# Swaps in a minibinder against a PRORP pentacotripeptide-repeat region

The target is the pentacotripeptide-repeat region of a PRORP domain-containing protein from Mesangiospermae.

Target sequence: MVEKVVGLYSEHGKVEEMEELLSTVVESGQAVTVLSRVNSGIIRMYATLNRLDDVEYSVGRMLKQGLSFRCADDVEKVICCYFRVEAYDRLDLFLEHIKRSHKLTKSTYDSLVAGYGRAGLSQRLDTVIKDMELAGVR

Starting binder: DDEDEIFPILRRVFRRVYRALMALVSASSGGSAAARAAAFELLLDILYRVFQELMPKNRKRRERRERERER

Folding the sequences together gives this model.
Amino acid sequence: MVEKVVGLYSEHGKVEEMEELLSTVVESGQAVTVLSRVNSGIIRMYATLNRLDDVEYSVGRMLKQGLSFRCADDVEKVICCYFRVEAYDRLDLFLEHIKRSHKLTKSTYDSLVAGYGRAGLSQRLDTVIKDMELAGVR
Amino acid sequence: DDEDEIFPILRRVFRRVYRALMALVSASSGGSAAARAAAFELLLDILYRVFQELMPKNRKRRERRERERER
């Protein structure tokens, strides 16, 4: 049910309702997995809406709750949002921050390579490739 | 718009049902994690059912209004 209701609110852009759902999960002391699923839905909703400021706020809030990204797909959705709004300097800061607490997966690195390549950002692309090699990711 | 009518209704249902379920959970067992999880799932199921009950009317009204706006 969590995913169905989250999907319902996300499809209709019901931001206030999603935020109220999160507050309810926190207040009722639901399991960390429920909290993580709702945070994921909110971050994905804002990313789909191209609301990068809200994405960054929601990510920060999730991290303050002691949670990390639930899966690589969520990280990739956020990265795609940065590329869609062409906020490359902010993407640099985001990557710098999340690498302190997350090990980036191959699929996440592949997304960065594809995005920087498509945008023609050869210097950032070279940096990502070197980072992959240093992290031992193929 | 009909979506402006549906989601306020869902919010009122959410708040009323949530309060009732949490009161019941607190009274019955001191609010065990399993009881809170079951109550939360029931709340979500009720919300989804109410939305589905309202959706055909909302869709019909929205389609009519969209035709009227399309001059």

Every structure and effect reported here comes from a computed prediction of the interface, and none is measured.

## The contact faces of the two helices

Step 1 is Arg36Lys+Leu44His, on binder helix 2. Arg36 hydrogen-bonds to the backbone of target Ser28 and makes a backbone hydrogen bond to Gln30, while Leu44 rests on target Met1, Val2 and Val5. Predicted annotation: affinity-reducing, so the starting design remains the current lead. No reliable binding pose emerges. Polar histidine may suit that greasy patch poorly, but this step cannot separate the swaps.

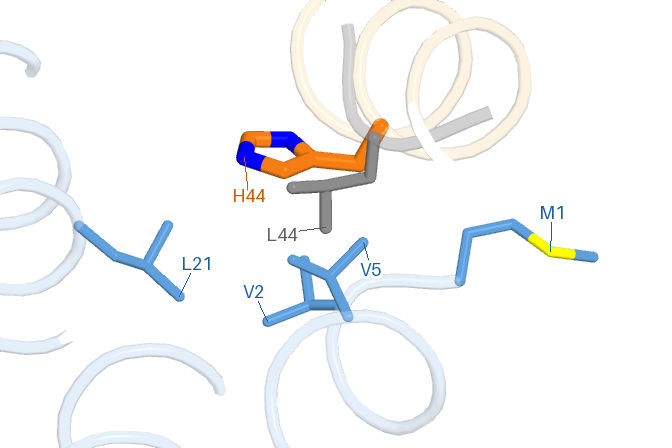
Leu44His, with the old side chain gray, the new one orange, and target Met1, Val2, Val5 and Leu21 blue. These views use one predicted model apiece and draw its polar contacts as dashes; some don't hold up in repeat predictions, and the text doesn't count them.

Step 2 is Arg36Lys alone, replacing the arginine bonded to target Ser28 and Gln30. Computed outcome: greatly stabilizes the complex, and this becomes the current lead. Lys36 keeps only the backbone bond to Gln30. Binder Leu47 gains target Val5 and binder Phe40 loses target Val34, shifts that do not explain so large a gain. The comparison does point to Leu44His as the harmful swap in step 1.

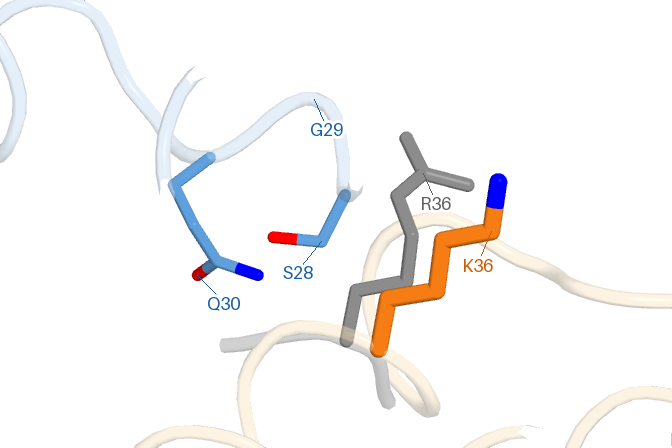
Arg36Lys beside target Ser28, Gly29 and Gln30.

Step 3 looks at Phe14His+Leu44Pro. Phe14, on binder helix 1, lies against target Glu20, Leu21 and Thr24, and Leu44 covers target Met1, Val2 and Val5. Predicted call: sharply reduces binding, and the pair is dropped. The binder's placement becomes uncertain. Two hydrophobic contacts change at once, and proline may also distort helix 2.

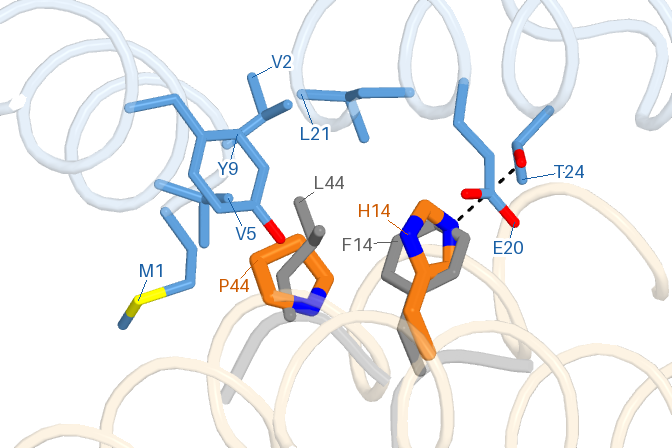
Phe14His+Leu44Pro with target Met1, Val2, Val5, Tyr9, Glu20, Leu21 and Thr24.

Step 4, Leu47Met, changes a helix 2 residue touching target Val5. Predicted annotation: strongly affinity-reducing, so leucine stays. Met47 only grazes target Tyr9. Binder Phe40 trades target Thr24 for Val34, and binder Tyr18 and Glu41 gain hydrogen bonds to target Ser28 and the Met1 backbone, respectively. The longer side chain may nudge the binder into a poorer fit despite those bonds.

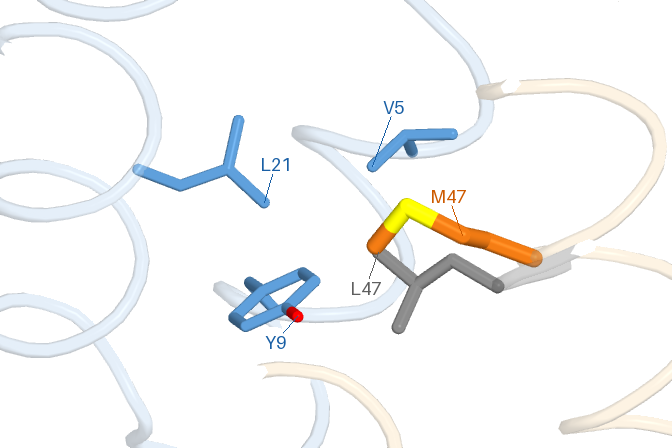
Leu47Met near target Val5, Tyr9 and Leu21.

Step 5 is Phe7Trp+Met22Gln, on helix 1. Phe7 sits against target Leu8, Tyr9, His12 and Lys14, while Met22 just brushes target Ser28. Modelled outcome: stabilizes the complex, and both swaps join the current lead. Trp7 keeps the same partners, and Gln22 makes no lasting contact. Binder Arg11 now meets target Glu17 and binder Tyr18 hydrogen-bonds to target Glu27, while binder Glu3 and Phe51 lose target His12. The larger ring may cover its site better, though either swap could be responsible.

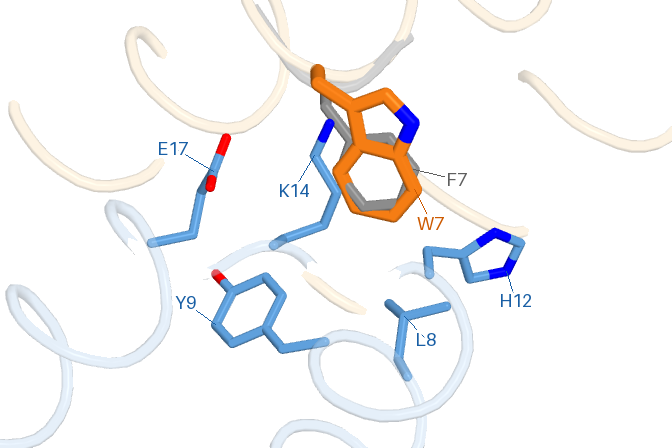
Phe7Trp among target Leu8, Tyr9, His12, Lys14 and Glu17.

## Helix 2 near the target's Gln30 loop

Step 6 looks at Phe40Gln, removing a ring that nestles against target Leu21, Thr24, Val25 and Gln30. Predicted call: greatly reduces binding, so Phe40 stays. No dependable pose results, probably because a polar amide cannot replace a ring on this largely nonpolar surface.

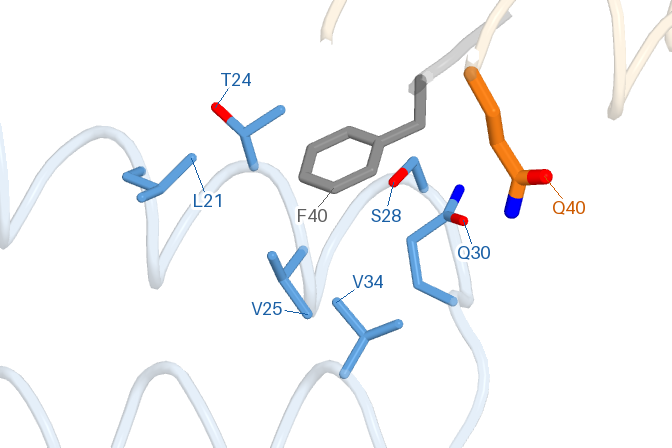
Phe40Gln, overlaid on the earlier pose, with target Leu21, Thr24, Val25 and Gln30.

Step 7, Lys36Arg, restores the original residue where lysine makes a backbone bond to target Gln30. Predicted annotation: strongly affinity-reducing, and lysine is kept. The variant cannot be placed with confidence. This agrees with step 2, and arginine's bulkier tip may fit less easily beside the loop.

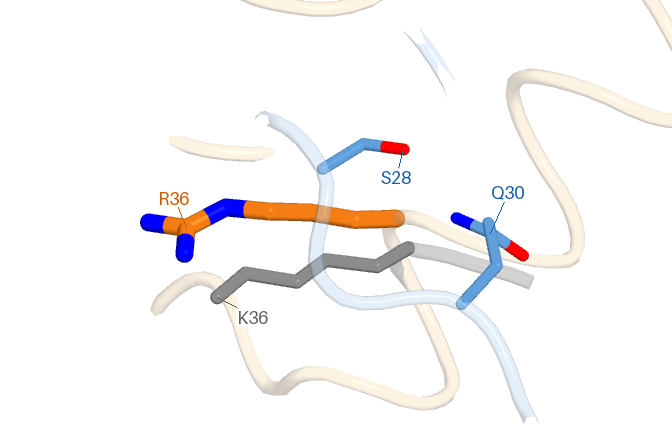
Lys36Arg, overlaid on the earlier pose, beside target Ser28 and Gln30.

Step 8, Phe40Val, again replaces the ring on target Leu21, Thr24, Val25 and Gln30. Computed outcome: greatly destabilizes the complex, and the swap is discarded. Val40 reaches only Gln30, although binder Lys36 picks up target Ser28 and binder Leu44 picks up target Leu21. Hydrophobicity without reach seems insufficient here.

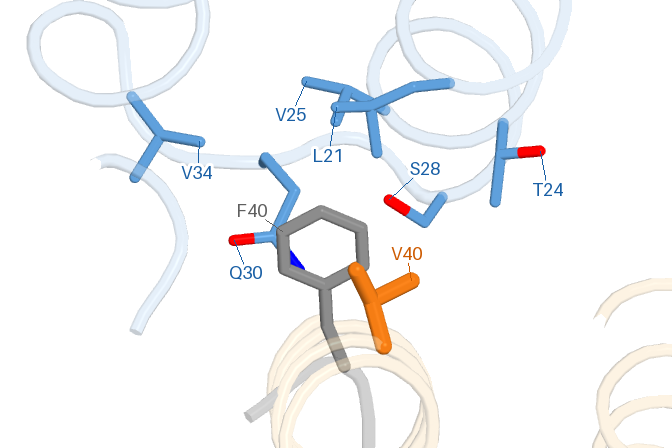
Phe40Val facing target Leu21, Thr24, Val25 and Gln30.

Step 9 looks at Lys36Tyr+Tyr48Glu. Lys36 bonds to target Gln30, and Tyr48, farther along helix 2, leans on target Met1 and Lys4. Predicted call: sharply reduces binding, so neither is kept. The pose is unresolved. Losing the lysine, the aromatic cover over Met1, or both could account for it.

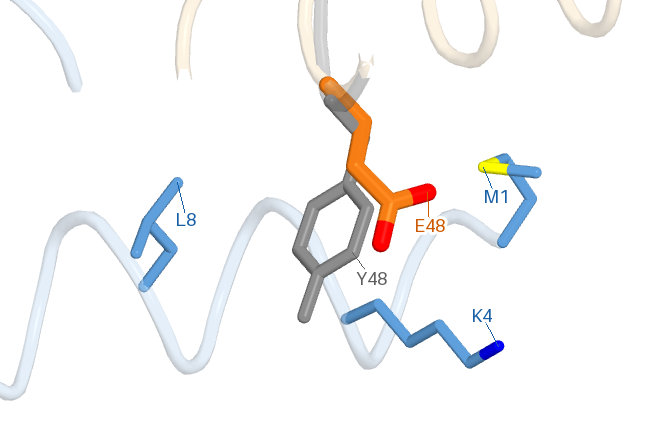
Tyr48Glu beside target Met1, Lys4 and Leu8.

Step 10 is Arg15Lys+Phe40Tyr. Arg15 on helix 1 forms a salt bridge with target Glu20, and Phe40 covers the patch around target Leu21 and Val25. Predicted annotation: strongly affinity-reducing, and the current lead stands. No trustworthy pose appears. Burying tyrosine's hydroxyl could be costly, but so could altering the salt bridge.

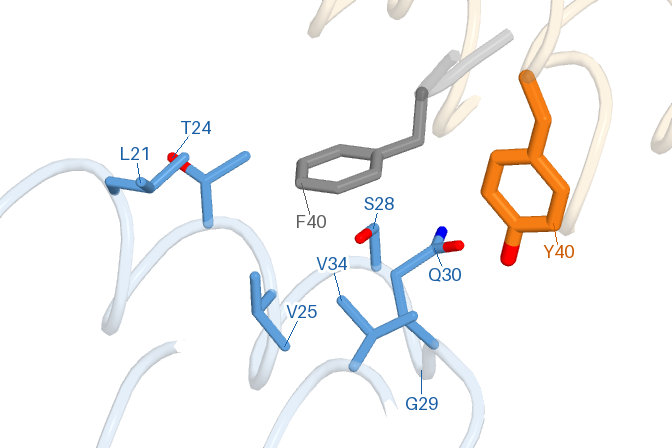
Phe40Tyr, overlaid on the earlier pose, with target Leu21, Thr24, Val25 and Gln30.

## Across the target's first two helices

Step 11 is Phe51Trp+Lys60Arg, on helix 2. Phe51 touches target Leu8, while Lys60 has no regular partner on the target. Expected outcome: greatly destabilizes the complex, and both are dropped. The binder finds no clear placement. Crowding by tryptophan is plausible, though that swap is not isolated.

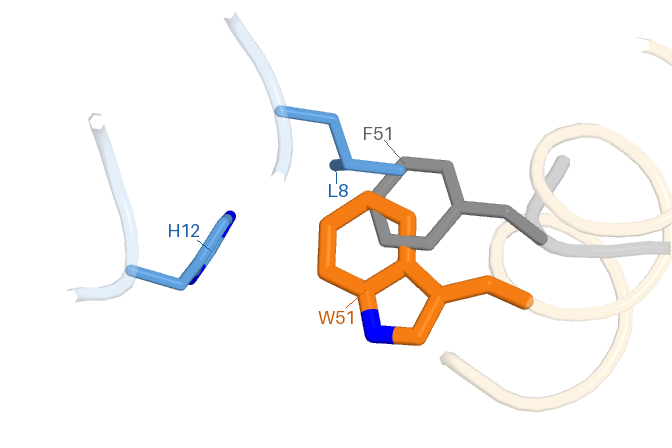
Phe51Trp, overlaid on the earlier pose, near target Leu8 and His12.

Step 12 looks at Trp7Gln+Phe40His. Trp7 contacts target Leu8, Tyr9, His12 and Lys14, and Phe40 contacts target Leu21, Thr24, Val25 and Gln30. Predicted call: sharply reduces binding, so both residues stay. No reliable pose remains, perhaps because two broad packing sites receive smaller, more polar side chains together.

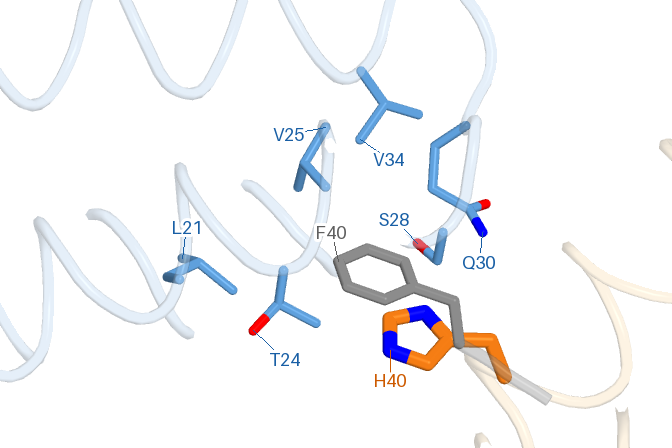
Phe40His, overlaid on the earlier pose, with target Leu21, Thr24, Val25 and Gln30.

Step 13 is Asp45Arg+Leu47Asp, on helix 2. Asp45 lies against target Met1, and Leu47 now only skims target Val5 and Tyr9. Predicted annotation: strongly affinity-reducing, and the pair is set aside. The docking is uncertain. Aspartate may pay heavily for shedding water near Val5, though the charge reversal at 45 could also matter.

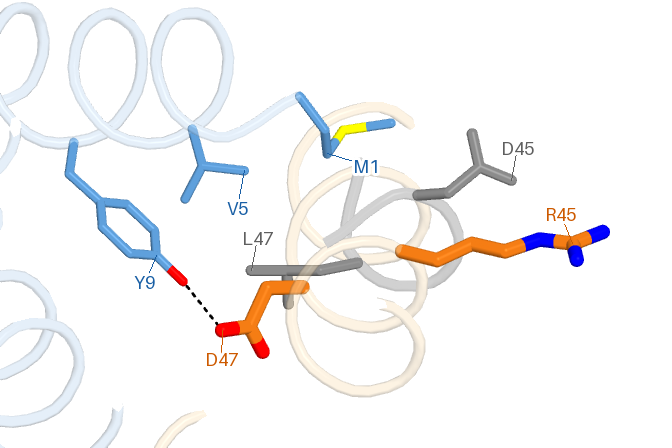
Asp45Arg+Leu47Asp near target Met1, Val5 and Tyr9.

Step 14 is Lys36Gln+Ala37Leu. Lys36 makes its backbone bond to target Gln30, which Ala37 touches lightly. Modelled outcome: greatly destabilizes the complex, so neither carries forward. No firm pose is found. Leucine may crowd the loop, or the lysine may be missed.

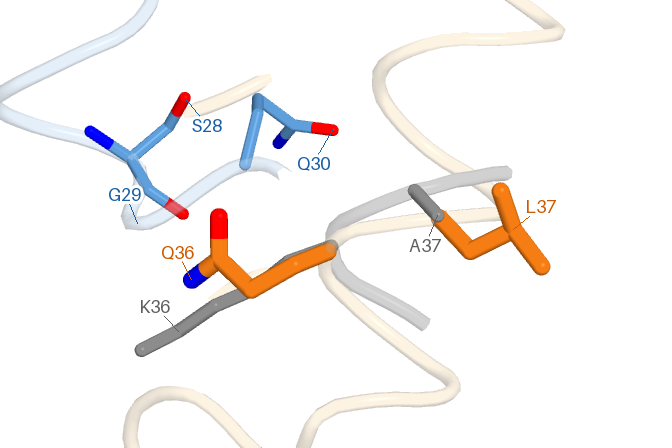
Lys36Gln+Ala37Leu, overlaid on the earlier pose, beside target Ser28, Gly29 and Gln30.

Step 15 looks at Lys36Glu+Leu44Tyr, changing the partner of target Gln30 and the leucine on target Met1, Val2 and Val5. Predicted call: greatly reduces binding, and the current lead holds. The placement is again unreliable. A reversed charge by the loop and an oversized ring at 44 are both possible causes.

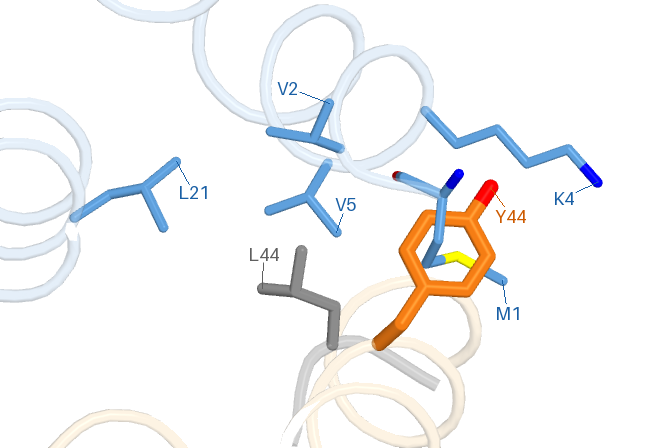
Leu44Tyr, overlaid on the earlier pose, with target Met1, Val2, Lys4, Val5 and Leu21.

Step 16 is Phe40Thr+Phe51Met, replacing the rings on the target's Leu21 patch and Leu8, respectively. Predicted annotation: strongly affinity-reducing, so both phenylalanines remain. No convincing pose emerges. Threonine, like valine, is probably too short at 40, although the swap at 51 may contribute.

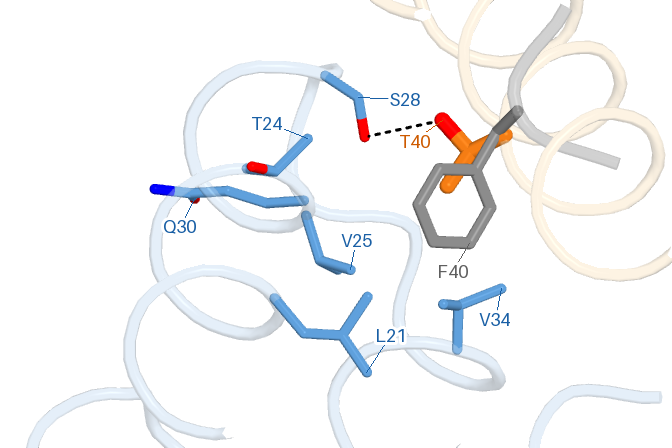
Phe40Thr facing target Leu21, Thr24, Val25 and Gln30.

Step 17 is Asp45Arg+Leu47Thr. Asp45 touches target Met1, and Leu47 grazes target Val5 and Tyr9. Computed outcome: stabilizes the complex, and this becomes the current lead. Arg45 still rests on Met1, Thr47 brushes Tyr9, and binder Tyr48 gains target Val5. Only position 47 differs from step 13, so threonine is favored over aspartate, perhaps because it is uncharged. The gain over the previous lead cannot be assigned to either swap alone.

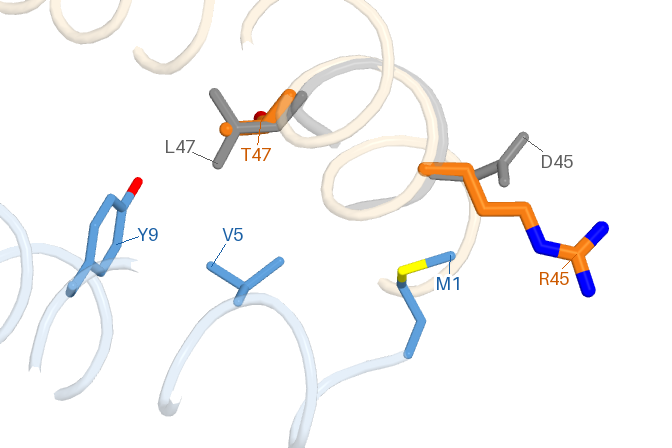
Asp45Arg+Leu47Thr near target Met1, Val5 and Tyr9.

Step 18 looks at Leu44Tyr+Arg45Ile. Both old residues touch target Met1, and Leu44 also covers target Val2 and Val5. Predicted call: sharply reduces binding, and the pair is dropped. The pose is undetermined, as with every replacement of Leu44. That suggests a site shaped for leucine, though Ile45 may share the blame.

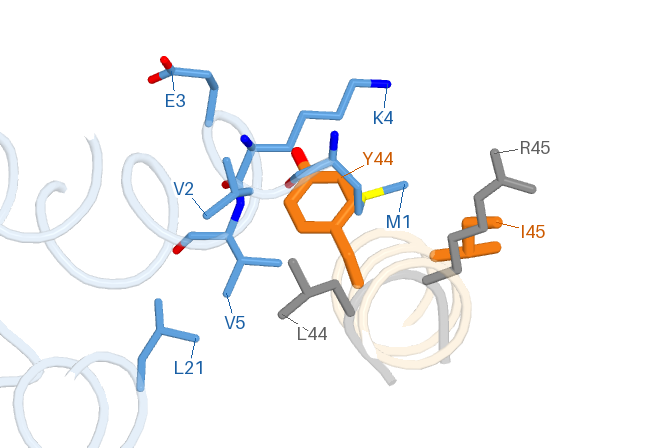
Leu44Tyr+Arg45Ile, overlaid on the earlier pose, with target Met1 through Val5 and Leu21.

Step 19, Tyr18Lys, changes a helix 1 residue that lies on target Thr24 and Glu27 and hydrogen-bonds to the latter. Predicted annotation: roughly affinity-neutral, so tyrosine stays. Lys18 touches and hydrogen-bonds to Thr24 and forms a salt bridge with Glu27. These polar contacts may offset the lost ring.

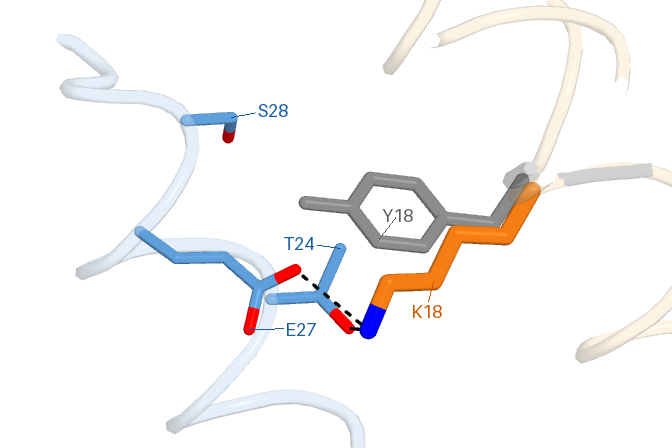
Tyr18Lys beside target Thr24, Glu27 and Ser28.

## The whole interface

The best design comes from step 17 and carries Phe7Trp+Met22Gln+Arg36Lys+Asp45Arg+Leu47Thr. It is predicted to bind far better than the start, with a confidently modelled interface.

Final binder: DDEDEIWPILRRVFRRVYRALQALVSASSGGSAAAKAAAFELLLRITYRVFQELMPKNRKRRERRERERER

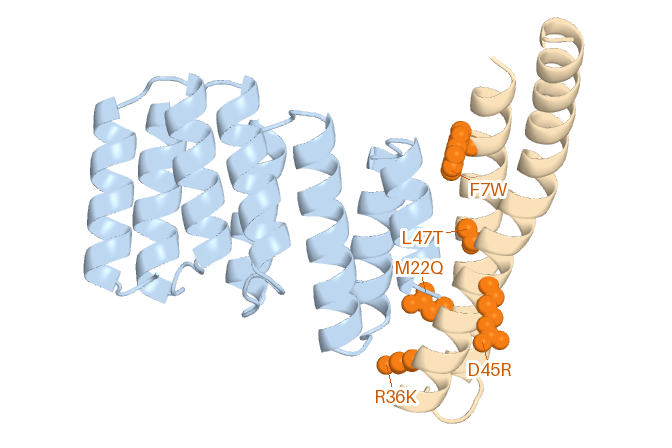
The final complex, with the target pale blue, the binder pale orange and side chains that differ from the start as orange spheres.

On binder helix 2, the predictions favor a well-fitted hydrophobic stripe. Phe40 spans target Leu21, Thr24, Val25, Gln30 and Val34, and Leu44 covers target Met1, Val2 and Val5. Tyr48 meets target Met1, Lys4, Val5 and Leu8, with Phe51 also on Leu8. Beside the target's Gln30 loop, lysine is strongly preferred to arginine at 36. Compact, neutral Thr47 is favored together with Arg45.

On helix 1, the favored design sets aromatic Trp7 against target Leu8, Tyr9, His12 and Lys14, and Phe14 against target Glu20, Leu21 and Thr24. Binder Arg11 and Arg15 supply positive charges for target Glu17 and Glu20. Position 18 accepts tyrosine or lysine, either of which can bond to target Glu27.

The predictions argue against small or polar residues at binder position 40, histidine at 44, and methionine or aspartate at 47. Proline or tyrosine at 44, other replacements of Lys36, and swaps away from Trp7, Phe14, Tyr48 or Phe51 also look risky, though that evidence comes only from paired swaps.